Substitutions in a minibinder against a carboxymuconolactone decarboxylase-like protein

The starting design was a 69-residue minibinder with two helices joined by a short loop. It could not be placed with confidence on its target, a carboxymuconolactone decarboxylase-like domain-containing protein. Every structure and outcome described here came from a model's prediction of the interface, and none was measured.

Target sequence: MSNHTSPRVPYTRLAADAFKSLLATSKAVHDSSVDPTLMELVFLRVSQLNGCGYCMDMHATTLRKGGIEPRKLDTLPAWHESRFFDERERAALGWAEALTRLTDGAPSQAAFDALAPHFDEKGISDLSMGIAVINAWNRLGAGLLPPLP

Starting binder sequence: IEKEPSPSMTTAELEAFKADLERVMAEAAKFYREVENSGLGDYFLMHYIKLEYNELAEQRRDVIELLAQ

The first design changed Glu34 to Lys in the binder's first helix and Glu52 to Trp in its second. It ranked about the same as the start. Reversing one negative charge and replacing another with a large ring left the binder's placement uncertain, and neither substitution was kept.

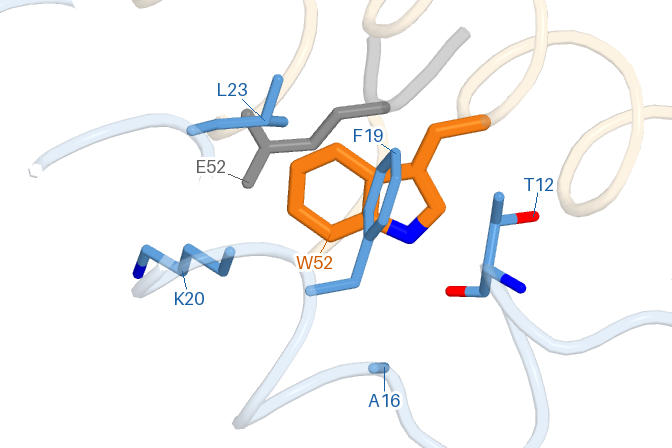
Glu52 to Trp, with the old side chain in gray, the new one in orange, and target Ala16, Phe19, Lys20 and Leu23 in blue. Throughout, dashed lines are the polar contacts of just the one model drawn; the text counts only contacts that most of the models share.

Changing Leu40 to Phe in the connecting loop and Leu45 to Tyr in the second helix made predicted binding weaker than that of the start. Both substitutions exchanged a branched side chain for a bulkier ring, but there was no reliable pose to show whether size was the problem.

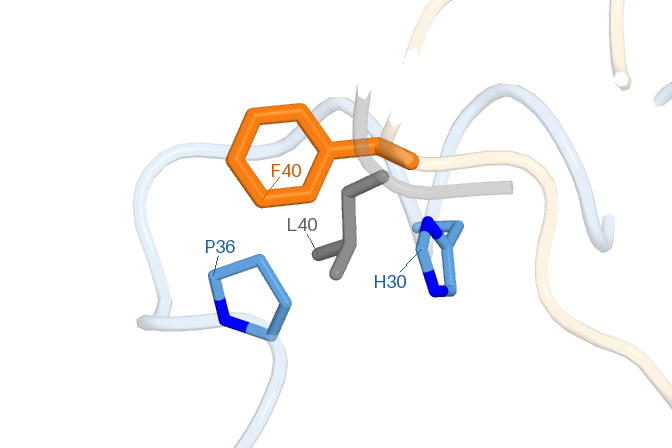
Leu40 to Phe near target His30 and Pro36, with the old binder laid onto the new pose.

A design combining Asp42 to His in the loop with Phe44 to Asp and Glu52 to Lys in the second helix underperformed the start in silico. It rearranged the charges and gave up a hydrophobic ring, and its position on the target remained unresolved.

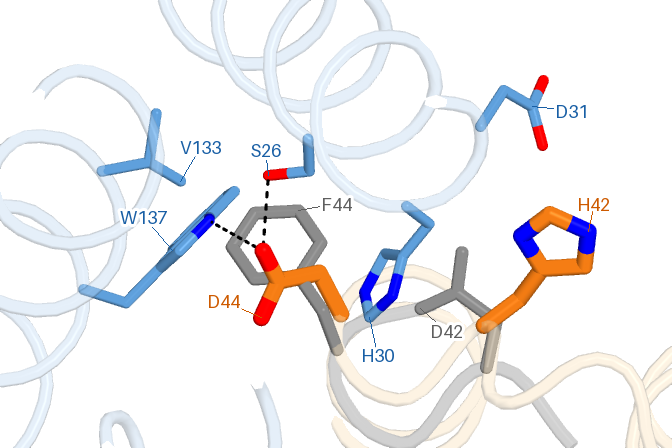
Phe44 to Asp and Asp42 to His with target Ser26, His30 and Trp137, the old binder overlaid on the new pose.

With Glu34 to His and Leu45 to Thr, the binder ranked worse than the start. Threonine offers less hydrophobic surface than leucine and suits a helix less well, although no dependable contacts tied the decline to either substitution.

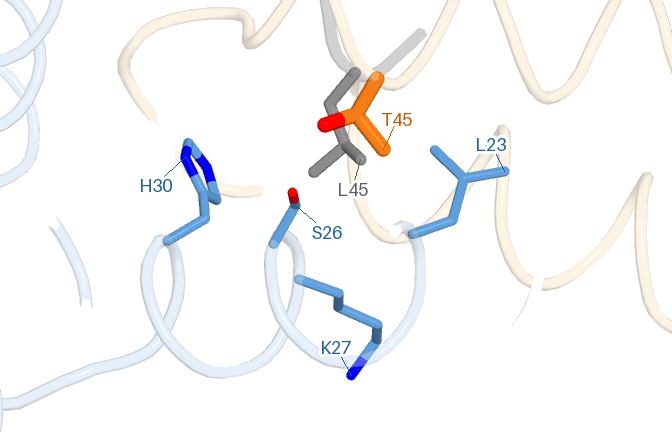
Leu45 to Thr beside target Leu23, Ser26, Lys27 and His30.

Three neighbors in the second helix were changed together: His47 to Leu, Tyr48 to Glu and Ile49 to Met. By the model, this design was less likely to bind than the start. It replaced an aromatic ring with a negative charge, but the pose was too uncertain to explain the result.

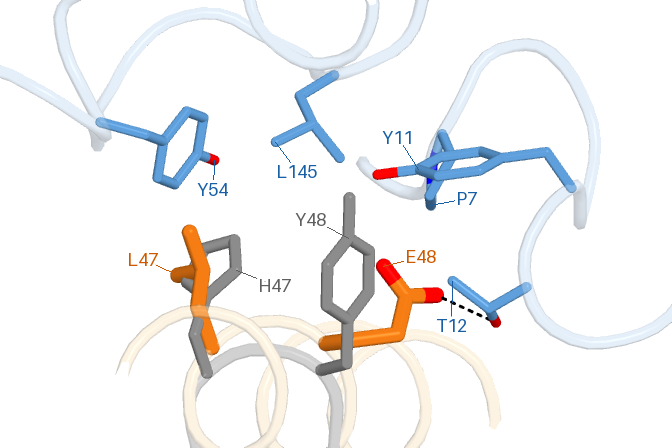
Tyr48 to Glu and His47 to Leu near target Tyr11, Tyr54 and Leu145, with the old binder laid onto the new pose.

Ile49 to Phe, made alone, also ranked worse than the start. The larger hydrophobic side chain did not settle the binder onto a site, so the cause was unclear.

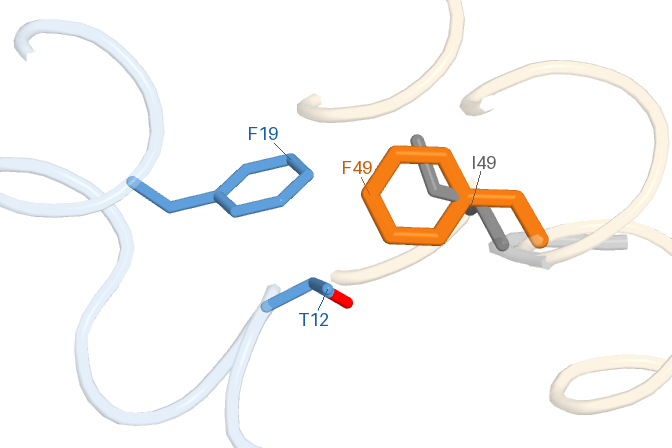
Ile49 to Phe with target Thr12 and Phe19, the old binder overlaid on the new pose.

The next design carried Glu34 to Tyr, Tyr43 to Met and Leu45 to Asp, and its predicted binding was weaker than that of the start. Aspartate tends to destabilize the body of a helix, but its role could not be separated from the others, and no clear pose emerged. The start remained the best design so far.

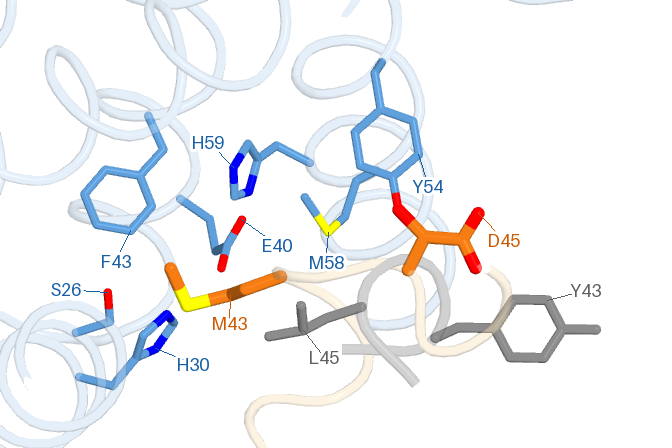
Tyr43 to Met and Leu45 to Asp near target His30, Glu40, Tyr54 and Met58, with the old binder laid onto the new pose.

Tyr48 to Gln, a single substitution in the second helix, outperformed the start in silico by a wide margin. The binder now took a defined position, with its Gln48 lying against target Leu23 and Trp137 and forming a hydrogen bond to target Tyr54. Glutamine is slimmer and more flexible than tyrosine, and it probably fitted among these large residues while presenting a neutral amide to Tyr54. This became the best design so far.

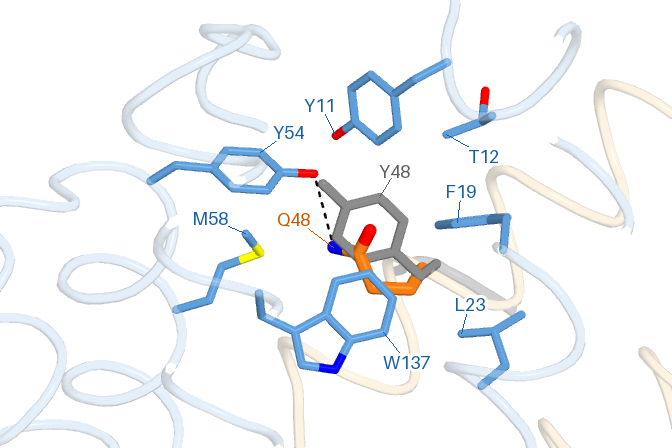
Tyr48 to Gln among target Phe19, Leu23, Tyr54, Met58 and Trp137.

On that background, Glu2 to Gly near the amino terminus and Phe31 to Met in the first helix made predicted binding much stronger. Binder Glu2 had touched target Ala16 and Asp17 and hydrogen bonded to the Asp17 backbone, but it had also brought two negative charges close together. Glycine only grazed Asp17 and removed that likely repulsion.

Binder Met31 met target Leu23 and Lys27, as the phenylalanine had. Elsewhere, binder Glu34 and Val35 gained contact with target Lys27 and binder Glu52 with target Phe19, while binder Leu40 left target Glu40. Charge relief, a more adaptable side chain at position 31, or both could explain the gain. Both substitutions were carried forward.

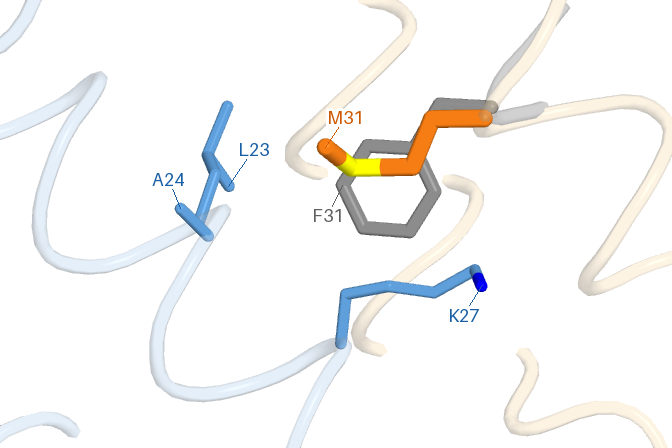
Phe31 to Met beside target Leu23, Ala24 and Lys27.

Leu45 to His ranked far worse than the best design so far. The leucine had rested against target Ser26 and His30. With histidine the binder adopted a different pose, in which the new ring hydrogen bonded to target Tyr11 and Tyr54 and lay against Phe19, Trp137 and Leu145. These new contacts evidently did not compensate, which suggests that the leucine helped hold the more favorable arrangement.

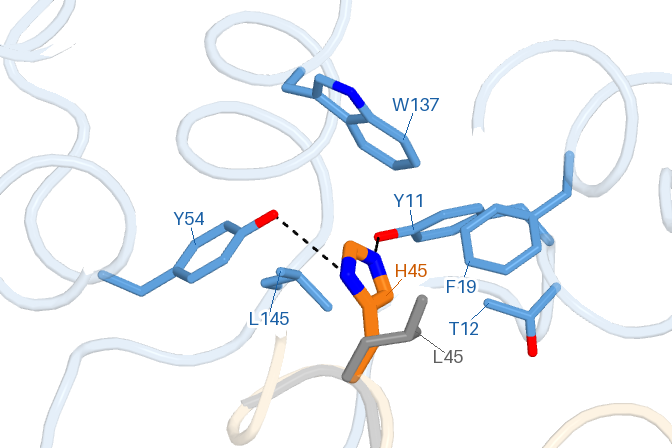
Leu45 to His among target Tyr11, Phe19, Tyr54 and Trp137, the old binder overlaid on the new pose.

Tyr43 to Asp, at the beginning of the second helix, left predicted binding about level with the best design so far. The tyrosine's contacts with target Met58 and Thr61 gave way to a salt bridge with target Lys65 and an added hydrogen bond to Thr62, while the binder's backbone bond to Thr62 persisted. Polar interactions seem to have offset the lost packing, and the substitution was not kept.

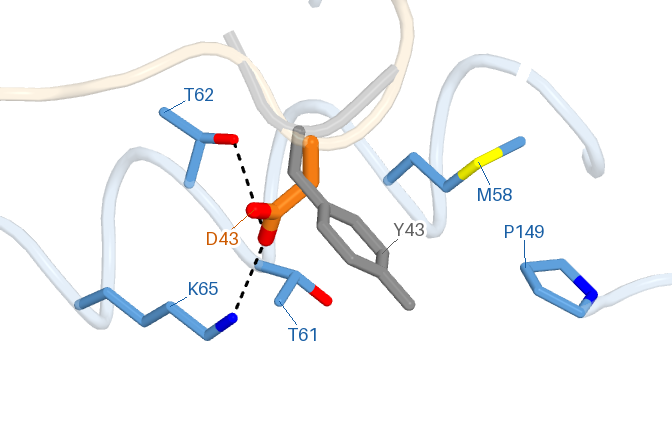
Tyr43 to Asp near target Met58, Thr61, Thr62 and Lys65.

A design with Asp42 to Tyr, Gln48 to Phe and Glu52 to Ala was far less likely to bind, by the model, than the best design so far. Binder Tyr42 removed a negative charge near target Glu40 and leaned on that residue, His30 and Pro36. However, binder Phe48 sat among target Phe19, Tyr54 and Trp137 without the glutamine's hydrogen bond, and the small Ala52 kept target Phe19 but lost Lys20 and Leu23. The first helix also shed contacts with target Leu23 and Lys27. Any of these losses may have outweighed the charge relief.

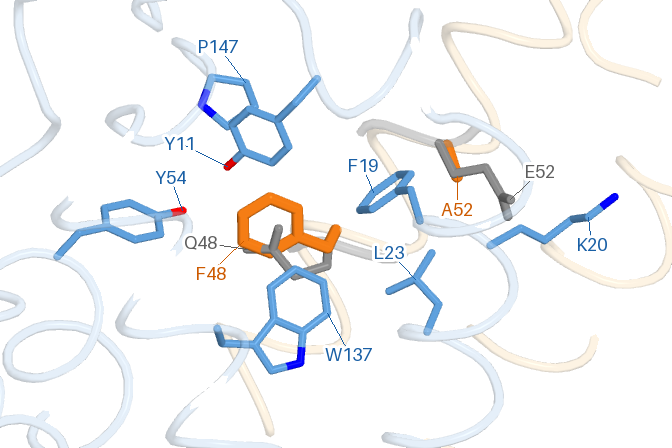
Gln48 to Phe and Glu52 to Ala with target Phe19, Lys20, Leu23, Tyr54 and Trp137.

Gln48 to Ile, on its own, greatly underperformed the best design so far in silico. Isoleucine still reached target Leu23 and Trp137 and added Phe19, but it could not hydrogen bond to Tyr54. Binder Val24 also lost its contact with target Lys20, and binder Glu27 lost its salt bridge to the same lysine. Despite its hydrophobic surroundings, position 48 appeared to need a polar tip.

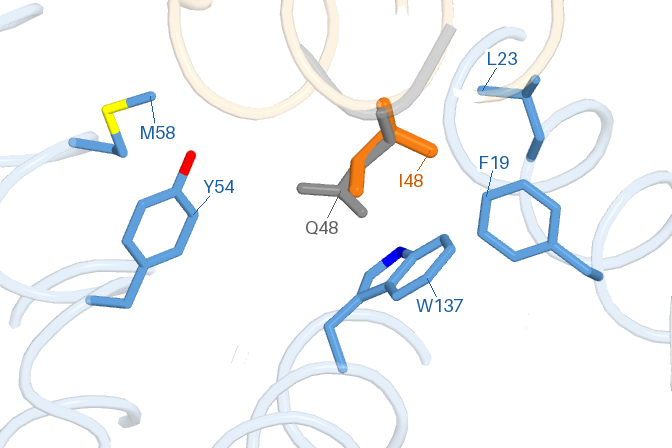
Gln48 to Ile among target Phe19, Leu23, Tyr54, Met58 and Trp137.

Gly2 to His, Val24 to Tyr and Gln48 to Val together gave much weaker predicted binding than the best design so far. Binder His2 only brushed target Arg13, and position 24 in the first helix moved from target Lys20 to Arg13. Binder Val48 met target Pro7 and Pro146 in place of the glutamine's partners. Losing the amide is again a plausible cause, although the other substitutions may have contributed.

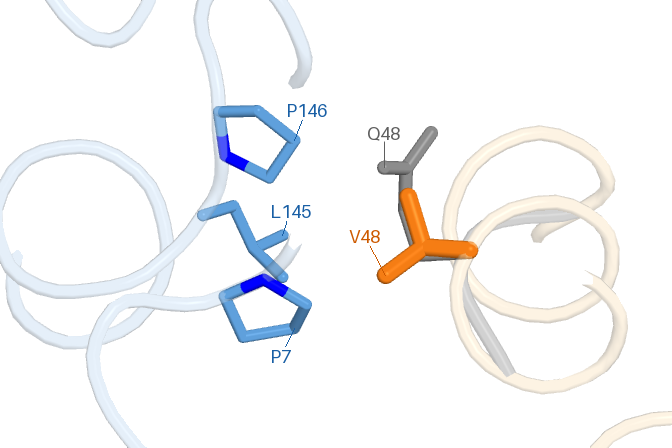
Gln48 to Val near target Pro7, Leu145 and Pro146, with the old binder laid onto the new pose.

Tyr43 to Val, Glu52 to Phe and Gln59 to Lys, all in the second helix, ranked better than the best design so far. Binder Val43 preserved the contacts with target Met58 and Thr61 and the backbone hydrogen bond to Thr62, and now also nestled against Thr62. Binder Phe52 covered target Ala16 as well as Phe19, Lys20 and Leu23, a largely nonpolar patch that should suit a ring better than a carboxylate.

Binder Gln59 had had no consistent partner, whereas Lys59 lay along target Arg13 and hydrogen bonded to its backbone. The binder's first two residues also gained backbone hydrogen bonds to target Asp17, although its Gln48 lost touch with target Leu23. No single substitution could be credited, and all three were carried forward.

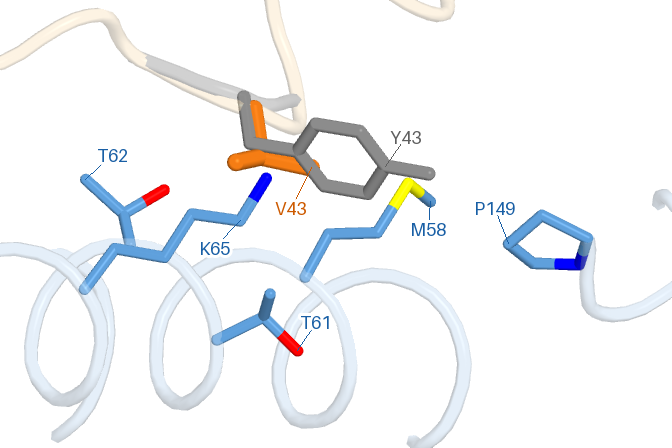
Tyr43 to Val beside target Met58, Thr61, Thr62 and Lys65.

With Glu4 to Gln, Leu40 to Lys and Glu55 to Asp, the binder performed about as well in silico as the best design so far. Position 4, in the amino-terminal loop, traded a salt bridge with target Arg13 for a hydrogen bond. Binder Lys40 gave up target Thr37 and Thr62 but bonded to the backbone of His30, and binder Asp55 added hydrogen bonds to target Thr12 and the Arg13 backbone. Gains and losses apparently balanced, and these substitutions were not kept.

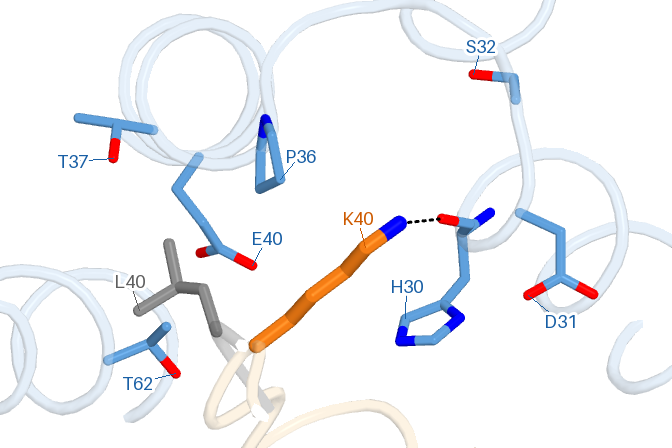
Leu40 to Lys near target His30, Pro36, Thr37 and Thr62.

The best design overall therefore carried Glu2 to Gly, Phe31 to Met, Tyr43 to Val, Tyr48 to Gln, Glu52 to Phe and Gln59 to Lys. It ranked far better than the start and had a confidently predicted interface on a mostly helical face of the target.

Final binder sequence: IGKEPSPSMTTAELEAFKADLERVMAEAAKMYREVENSGLGDVFLMHQIKLFYNELAEKRRDVIELLAQ

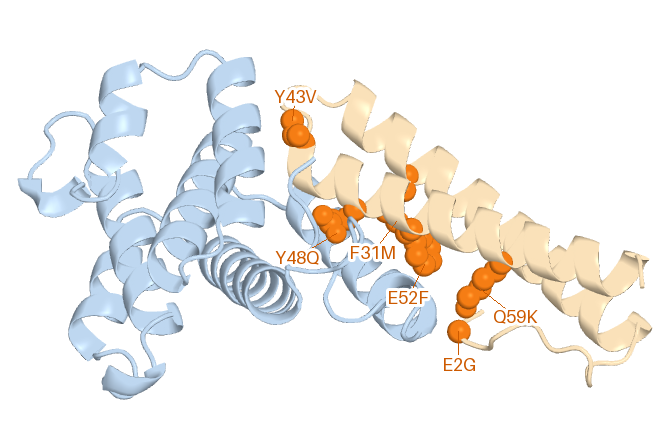
The whole final complex, with the target in pale blue, the binder in pale orange and the side chains that differ from the start as orange spheres.

Against this target, the predictions most clearly favored glutamine at binder position 48, where a slim, neutral amide reached target Tyr54 beside Trp137. They also favored hydrophobic side chains around it, with Leu45 against target Ser26 and His30, Ile49 against target Leu23, and Phe44 against target Tyr54, Met58 and Trp137. Position 43 accepted varied side chains while its backbone bonded to target Thr62.

With support only from combined substitutions, the predictions favored a flexible Met31 against target Leu23 and Lys27, an aromatic Phe52 on the patch around target Phe19, Lys59 beside target Arg13, and an uncharged Gly2 near target Asp17. The changes to avoid, by the model, were aromatic or branched hydrophobic residues at position 48 and replacements for Leu45, even when they offered new contacts.